Q: The target is the MSP domain of Arabidopsis thaliana vesicle-associated protein 4-2: RLKLDPSEKLYFPYEPGKQVRSAIKIKNTSKSHVAFKFQTTAPKSCFMRPPGAILAPGETIIATVFKFVEPPENNEKPMDQRSRVKFKIMSLKVKGPMDYVPELFDEQKDDVSKEQILRVIFL

The starting minibinder is: EEFEELTPEEIEMYEAAGDFLLSQYREFVGGAGVTYEFVDFGNLGFLNEISPENLRRFRDRLRRFLEENRERLQLINPRHYYLMLEQADELLRQ

Computed backbone of the complex, before any changes:
């Protein structure tokens, strides 16, 4: 498993019509190299940079998450502070240093990938 | 409930748009070591950092980029980028 900060809730400023950002500090606390990748319930309005990577033992990276919220249409109520959008960081131990490719998660040999879910909250 | 992975095509489009914006920022505002995360492209105020003489050039390049990628942009939500074009046009009318 990866150490995530934040671990459960990812906060964004609420600025409809603009792409806003937040960050996740991701640390590999294991003795193995770990691959991670990003999934979401709203792929058309958010993404993470990098979208996936390999972390060496003890390595920390800051991943930036971007979210675009469309302006409300006429007579629509503003979104409340809690969003239905969720993010998932999937992680998988890998044998050693290598270049990240998304196909690492498609291989049948590794039956243990970990999932860590964060909820989107607007301020 | 249903998590989706961004497809390679969605990732490539997000990256292409980001690379385009970063290249224009580096050319018109400067900062050769600047990264996408450093510049707040989501805050359309960065347009005010572009000199008036270069803003028309940026607007024209942005319009061309959006036209060239009209179909690919449907893989992601293009509204952010069209709002950026609208704001550039508005600033040019001053």
């Amino acid at each position: 498993r990866l150490k995530l900060d934040p671990s459960e809730k990812l906060y964004f400023p609420y600025e409809p019509g603009k792409q806003v950002r937040s960050a996740i500090k991701i640390k590999n606390t294991s003795k193995s190299h770990v691959a991670f990748k990003f999934q979401t319930t709203a792929p058309k309005s958010c993404f993470m940079r990098p979208p996936g990577a390999i972390l060496a033992p003890g390595e920390t990276i800051i991943a930036t998450v971007f979210k675009f919220v469309e302006p409300p249409e006429n007579n629509e109520k503003p979104m409340d502070q809690r969003s239905r959008v969720k993010f998932k960081i999937m992680s998988l131990k890998v044998k050693g240093p290598m270049d990240y490719v998304p196909e690492l998660f498609d291989e049948q040999k590794d039956d243990v990938s970990k999932e860590q879910i964060l909820r989107v909250i607007f301020l | 409930e249903e998590f989706e992975e961004l497809t390679p095509e969605e990732i490539e489009m997000y990256e292409a748009a980001g690379d385009f914006l970063l290249s224009q920022y580096r050319e018109f505002v400067g900062g050769a070591g600047v990264t996408y995360e450093f510049v707040d492209f989501g805050n359309l105020g960065f347009l005010n950092e572009i000199s008036p003489e270069n803003l028309r050039r940026f607007r024209d390049r942005l319009r061309r980029f959006l036209e060239e990628n009209r179909e690919r942009l449907q893989l992601i939500n293009p509204r952010h980028y069209y709002l950026m074009l609208e704001q550039a046009d508005e600033l040019l009318r001053q």

A: Every structure and binding outcome discussed here is a computational prediction, not a measurement.

Q: Binder Asp19, in helix 1, has no steady contact with the target. Is p.Asp19Glu a swap I'd regret ordering?

A: Not really; predicted binding is about the same. The longer glutamate finds no lasting partner either, and the start remains the best design so far.

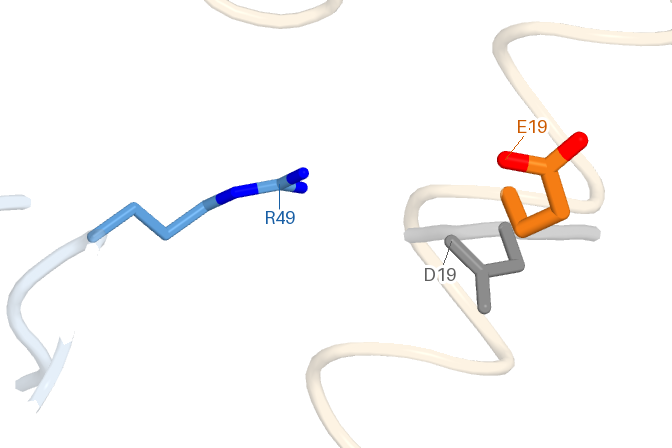
Close-up of p.Asp19Glu with target Arg49, showing the old side chain in gray, the new one in orange and the target residue in blue. Here and below, any dashes link polar atoms that lie close in one sampled model; the text follows the consensus of the predictions, so the two can differ.

Q: Binder Tyr14, also in helix 1, hydrogen-bonds to the backbone of target Pro43 and Lys44 and rests against target Phe47. Does p.Tyr14Ser cost us anything?

A: Yes, predicted binding falls sharply, and the mutant cannot be placed reliably on the target. Serine keeps a hydroxyl but is probably too short to reach that backbone or cover the ring.

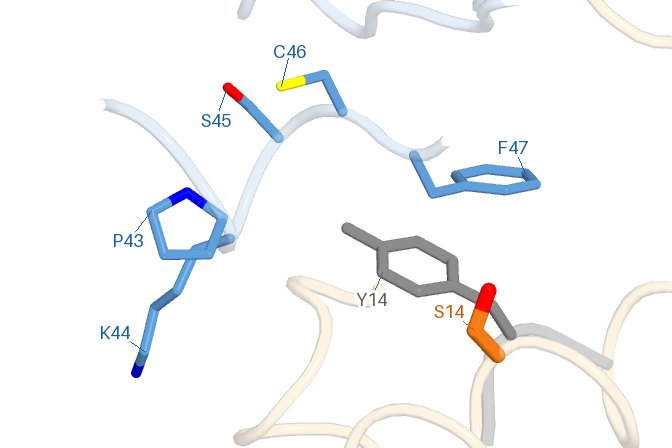
The p.Tyr14Ser mutant laid onto the earlier design's pose, with target Pro43, Lys44 and Phe47.

Q: Binder Glu4 makes a backbone hydrogen bond with target Thr40 and touches Pro43. Binder Leu6 meets target Phe38, Pro43 and Phe47, while binder Arg79 touches target Phe68 and salt-bridges Glu70. Would p.Glu4Asp + p.Leu6Phe + p.Arg79Ile strengthen the grip?

A: No, it weakens the predicted grip, and the binding arrangement is uncertain. Isoleucine cannot form the salt bridge, which may matter, but no single swap can be blamed.

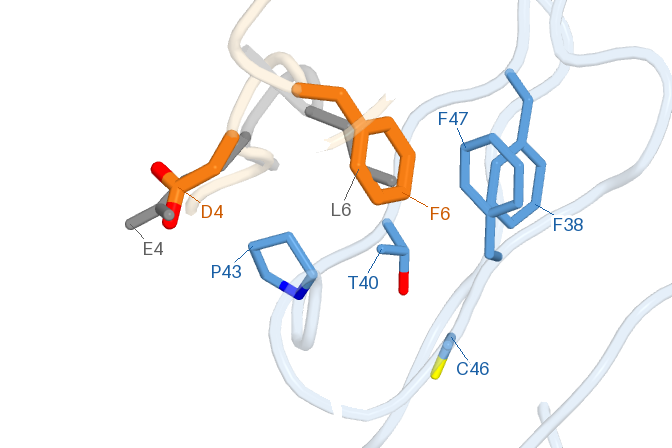
The swaps p.Glu4Asp + p.Leu6Phe beside target Phe38, Thr40, Pro43 and Phe47.

Q: Take that same binder loop residue, Glu4, lying against target Thr40 and Pro43. Say whether p.Glu4Lys raises binding.

A: It doesn't; modelled binding is flat, so the swap is not kept. Lysine preserves both contacts, and binder Glu37 adds packing against target Arg49. Reversing the charge is probably tolerated because the hydrogen bond uses only backbone atoms.

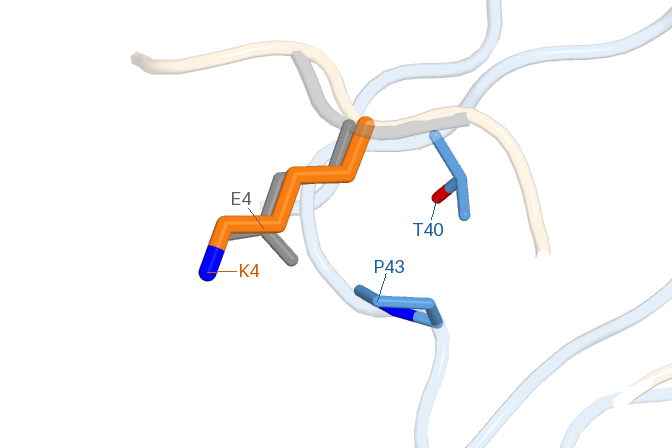
The swap p.Glu4Lys beside target Thr40 and Pro43.

Q: Binder Ile11 touches target Pro51, binder Tyr14 bonds to the target's Pro43 loop, and the backbone of binder Val39 bonds to target Arg21. If the binder carried p.Ile11Leu + p.Tyr14Phe + p.Val39Glu, would binding get stronger?

A: No, it is predicted to weaken greatly, with no trustworthy placement. Losing the tyrosine hydroxyl is a plausible cause, though the other swaps could contribute.

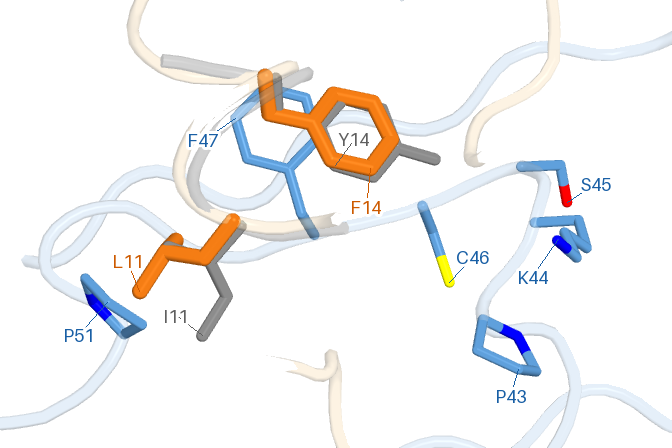
The swaps p.Ile11Leu + p.Tyr14Phe with target Pro43, Lys44, Phe47 and Pro51.

Q: Phe3, in the binder's opening loop, nestles among target Gln39, Thr40, Thr41, Lys86, Phe87, Lys88 and Ile117. Would I regret ordering p.Phe3Val?

A: Probably; computed binding gets much worse, and no dependable complex emerges. Valine is likely too small to span the strand surface that the ring covers.

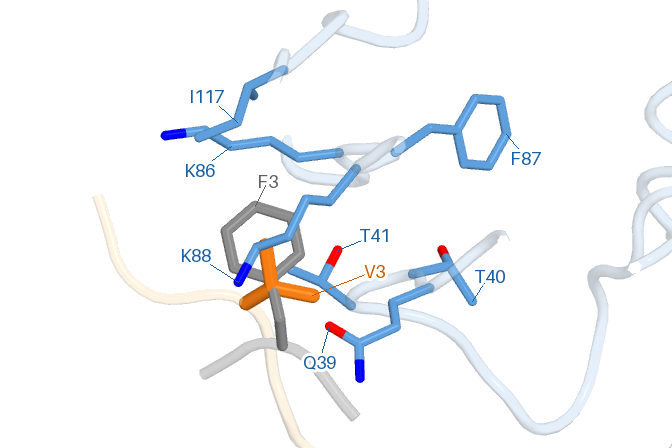
The swap p.Phe3Val among target Gln39, Thr41, Lys86, Lys88 and Ile117.

Q: Binder Gly18, in helix 1, touches nothing consistently on the target. Does p.Gly18Met cost us any binding?

A: No, it gains predicted binding and becomes the best design so far. Methionine reaches target Phe47, Arg49 and Phe66. Binder Ile11 also picks up target Phe47, while binder Tyr36 leaves target Arg49. The flexible, nonpolar side chain probably fills vacant space, and methionine also favors a helix more than glycine does.

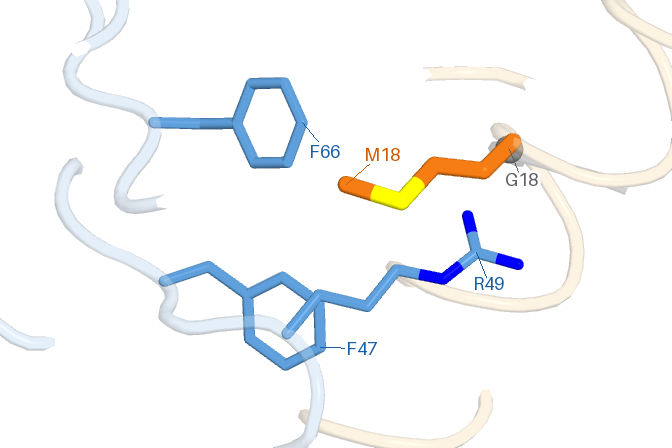
The swap p.Gly18Met with target Phe47, Arg49 and Phe66.

Q: With Met18 carried forward, binder Phe3 still lies across the target strands bearing Gln39 and Lys88. Would p.Phe3Asn strengthen the grip?

A: No, the modelled grip is far weaker, and the binder's position is unresolved. A small polar amide presumably cannot replace a broad nonpolar ring.

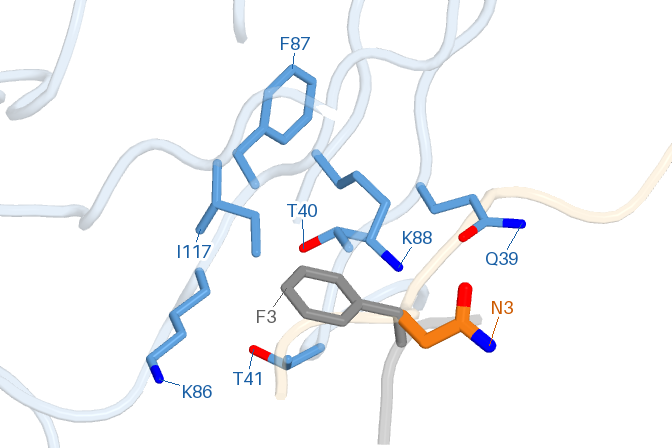
The p.Phe3Asn mutant laid onto the earlier design's pose, with target Gln39, Lys86, Phe87 and Lys88.

Q: Binder Asn48, in helix 2, has no steady target partner. In binder helix 4, His80 touches target Gln19 and Phe68, and Leu83 touches target Gly17 and Phe68. Say whether p.Asn48Arg + p.His80Phe + p.Leu83Ala raises binding.

A: It doesn't; predicted binding is level, and the mutant is set aside. On the binder, Arg48 stays unengaged, Phe80 keeps histidine's partners, and Ala83 only grazes target Gly17. Binder Glu1 gains contact with target Lys86. These swaps could each be neutral, or could cancel out.

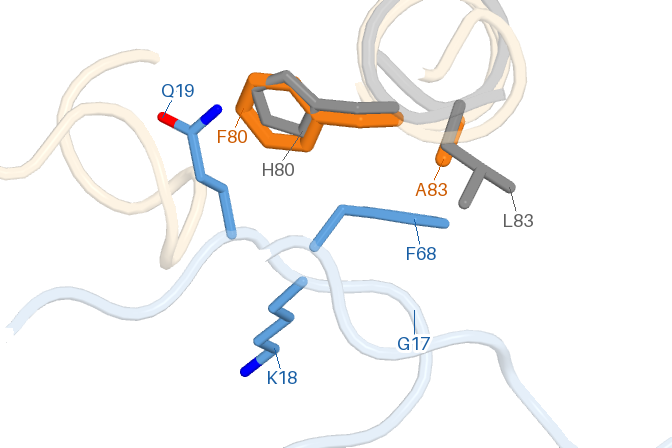
The swaps p.His80Phe + p.Leu83Ala with target Gly17, Gln19 and Phe68.

Q: The binder's Glu15, in helix 1, leans on target Phe47. With p.Glu15Arg, would binding get stronger?

A: No, it is expected to weaken substantially. Arginine holds no steady target contact. Its positive charge may be unwelcome on a target face bearing Lys44 and Arg49, but the contacts alone don't explain so large a drop.

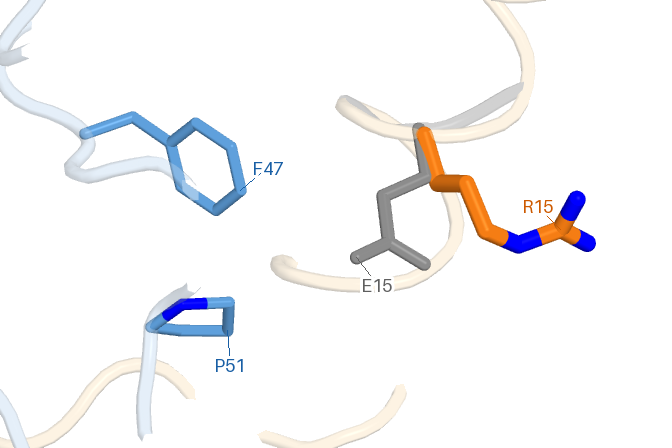
The swap p.Glu15Arg beside target Phe47 and Pro51.

Q: Back at binder Phe3, on the target patch around Gln39, Lys88 and Ile117, is p.Phe3Ile something I'd regret?

A: Probably; predicted binding is far worse, without a convincing docked arrangement. Since valine and asparagine also fare badly, being nonpolar seems insufficient. The ring's size and flat shape probably matter too.

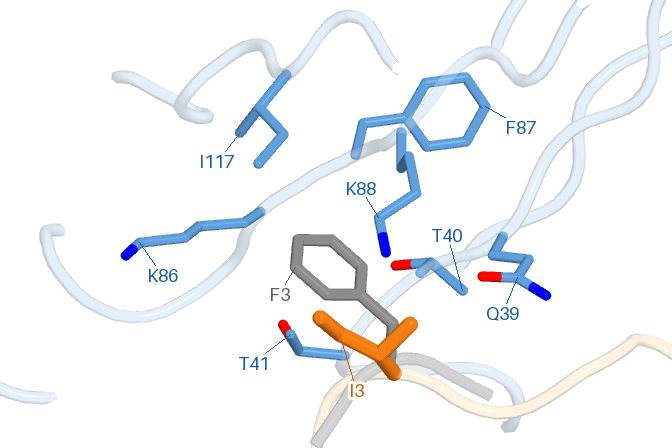
The p.Phe3Ile mutant laid onto the earlier design's pose, with target Gln39, Lys88 and Ile117.

Q: Binder His80 sits against target Gln19 and Phe68. Does p.His80Phe alone cost us anything?

A: No, computed binding improves, making this the best design so far. Phenylalanine keeps both partners and adds target Lys18, while binder Asp40 now touches target Arg21. A less polar ring probably suits the surface beside target Phe68. The earlier companions evidently offset this gain, perhaps because shortening binder Leu83 removes packing there.

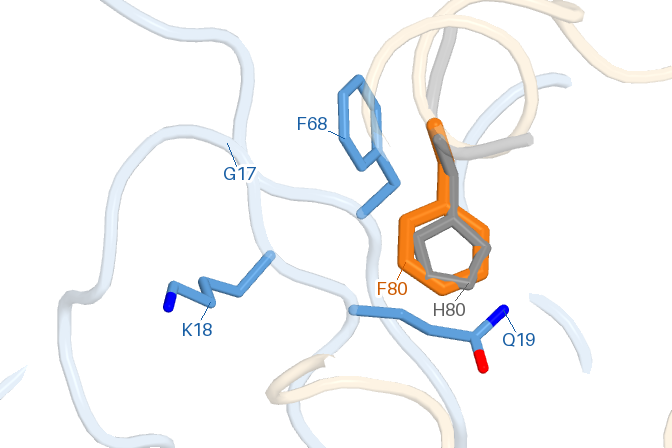
The swap p.His80Phe with target Lys18, Gln19 and Phe68.

Q: We now carry Met18 and Phe80. Binder loop residue Glu37 salt-bridges target Arg49, touches target Thr64 and Phe66, and bonds through its backbone to target Arg21. Would p.Glu37His strengthen the grip?

A: No, the predicted grip weakens. Histidine only brushes target Arg21 and Thr64. Binder Tyr36 and Val39 gain backbone bonds to target Arg21, but binder Tyr14 and Tyr36 lose bonds to target Lys44 and Gln19, respectively. The missing charge pair is a likely cause.

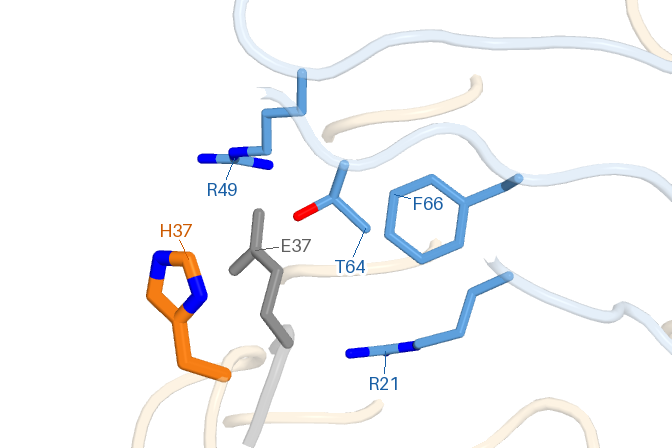
The swap p.Glu37His with target Arg21, Arg49, Thr64 and Phe66.

Q: Binder Leu6 touches target Phe38, Pro43 and Phe47, binder Tyr14 bonds to the target's Pro43 loop, and binder Asp89, in helix 4, has no steady partner. Say whether p.Leu6Trp + p.Tyr14Asn + p.Asp89Glu raises binding.

A: It doesn't; modelled binding is flat, so nothing carries forward. Tryptophan adds packing with target Thr40, Cys46, Met48 and Phe87, and bonds to the target backbone at Pro43 and Cys46. Binder Asn14 retains only target Phe47, and binder Glu89 stays unengaged. Tryptophan may compensate for the missing tyrosine by holding the same loop, though no mutant isolates that effect.

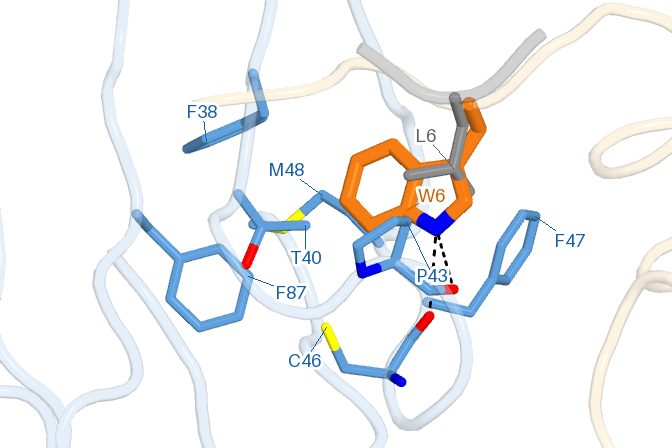
The swap p.Leu6Trp among target Phe38, Pro43, Cys46, Phe47 and Met48.

Q: Binder Glu1 salt-bridges target Lys86, binder Phe3 covers the patch including target Phe87, and binder Phe80 meets target Lys18, Gln19 and Phe68. With p.Glu1Leu + p.Phe3Tyr + p.Phe80Leu, would binding get stronger?

A: No, it is predicted to weaken instead. On the binder, Leu1 loses the salt bridge, Tyr3 keeps most partners but misses target Phe87, and Leu80 no longer reaches target Lys18. Binder Leu6, Glu15 and Asp40 also shed contacts. Any of these losses could contribute.

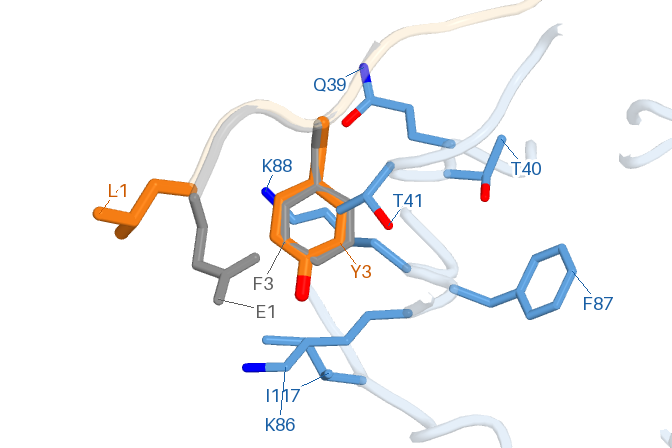
The swaps p.Glu1Leu + p.Phe3Tyr with target Gln39, Lys86, Phe87 and Lys88.

Q: Binder loop residue Gly42 shares a backbone hydrogen bond with target Gln19. Would I regret p.Gly42Leu?

A: Probably; predicted binding drops steeply. Leucine touches target Gln19, but the backbone bond disappears. Binder Tyr36 also loses target Gln19 and Phe66, and binder Glu37 loses its bridge to target Arg49. Glycine likely permits a loop shape or close approach that leucine disrupts.

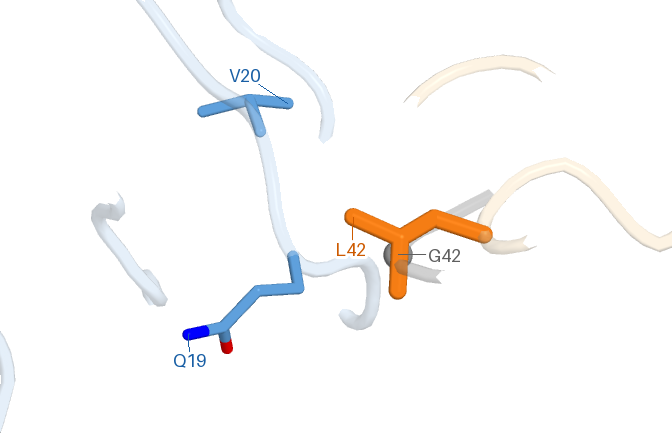
The swap p.Gly42Leu beside target Gln19 and Val20.

Q: Binder Glu4 contacts target Thr40 and Pro43, binder Glu10 in helix 1 has no steady partner, and binder loop residue Asn77 hydrogen-bonds to target Glu70. Does p.Glu4Gln + p.Glu10Gln + p.Asn77Asp cost us anything?

A: No, it gains predicted binding and becomes the best design so far. Binder Gln4 keeps the old contacts, and binder Gln10 skims target Pro43 and Lys44. Binder Asp77 makes a backbone bond with target Lys44 and touches target Phe68, despite sitting near the like-charged target Glu70. Binder Asp40 now salt-bridges target Arg21 and binder Leu44 meets target Lys18, while binder Gln74 loses its bond to target Lys44. The gains presumably outweigh the drawbacks, but no single swap can take the credit.

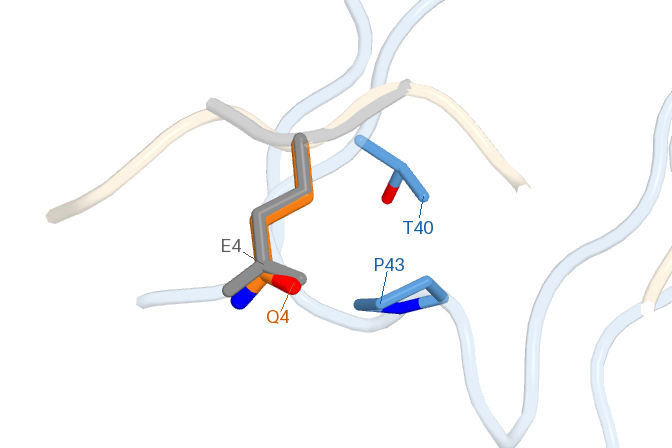
The swap p.Glu4Gln beside target Thr40 and Pro43.

Q: Which design ranks highest overall?

A: The one carrying p.Glu4Gln + p.Glu10Gln + p.Gly18Met + p.Asn77Asp + p.His80Phe. Its predicted binding is far better than the start's, and its interface is modelled with confidence.

Its sequence is: EEFQELTPEQIEMYEAAMDFLLSQYREFVGGAGVTYEFVDFGNLGFLNEISPENLRRFRDRLRRFLEENRERLQLIDPRFYYLMLEQADELLRQ

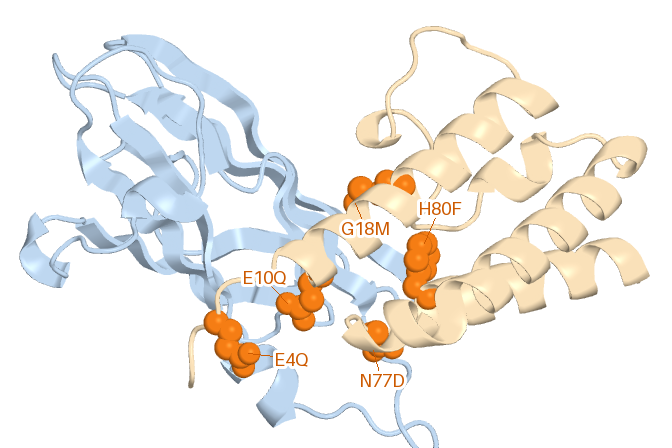
The whole final complex, with the target in pale blue, the binder in pale orange and side chains that differ from the start as orange spheres.

Q: What does this target want from a binder?

A: The predictions favor phenylalanine at binder position 3, across the target strands bearing Gln39 and Lys88. They also favor nonpolar cover for the target's aromatic rings: binder Leu6, Ile11 and Met18 around target Phe47, with Met18 extending to target Phe66, and binder Phe80 and Leu83 against target Phe68.

Among polar contacts, they favor hydrogen bonds to the backbone of the target's Pro43 loop, supplied by binder Tyr14 or possibly by tryptophan at binder position 6. Acidic side chains suit the target's basic ones, notably binder Glu37 facing target Arg49. Binder position 42 appears to need glycine, while position 4, which bonds through its backbone, tolerates different charges.

The predictions argue against smaller, nonaromatic residues at binder position 3, shortening Tyr14 without replacing its bonds, arginine at 15, giving up the acid at 37, and bulk at 42.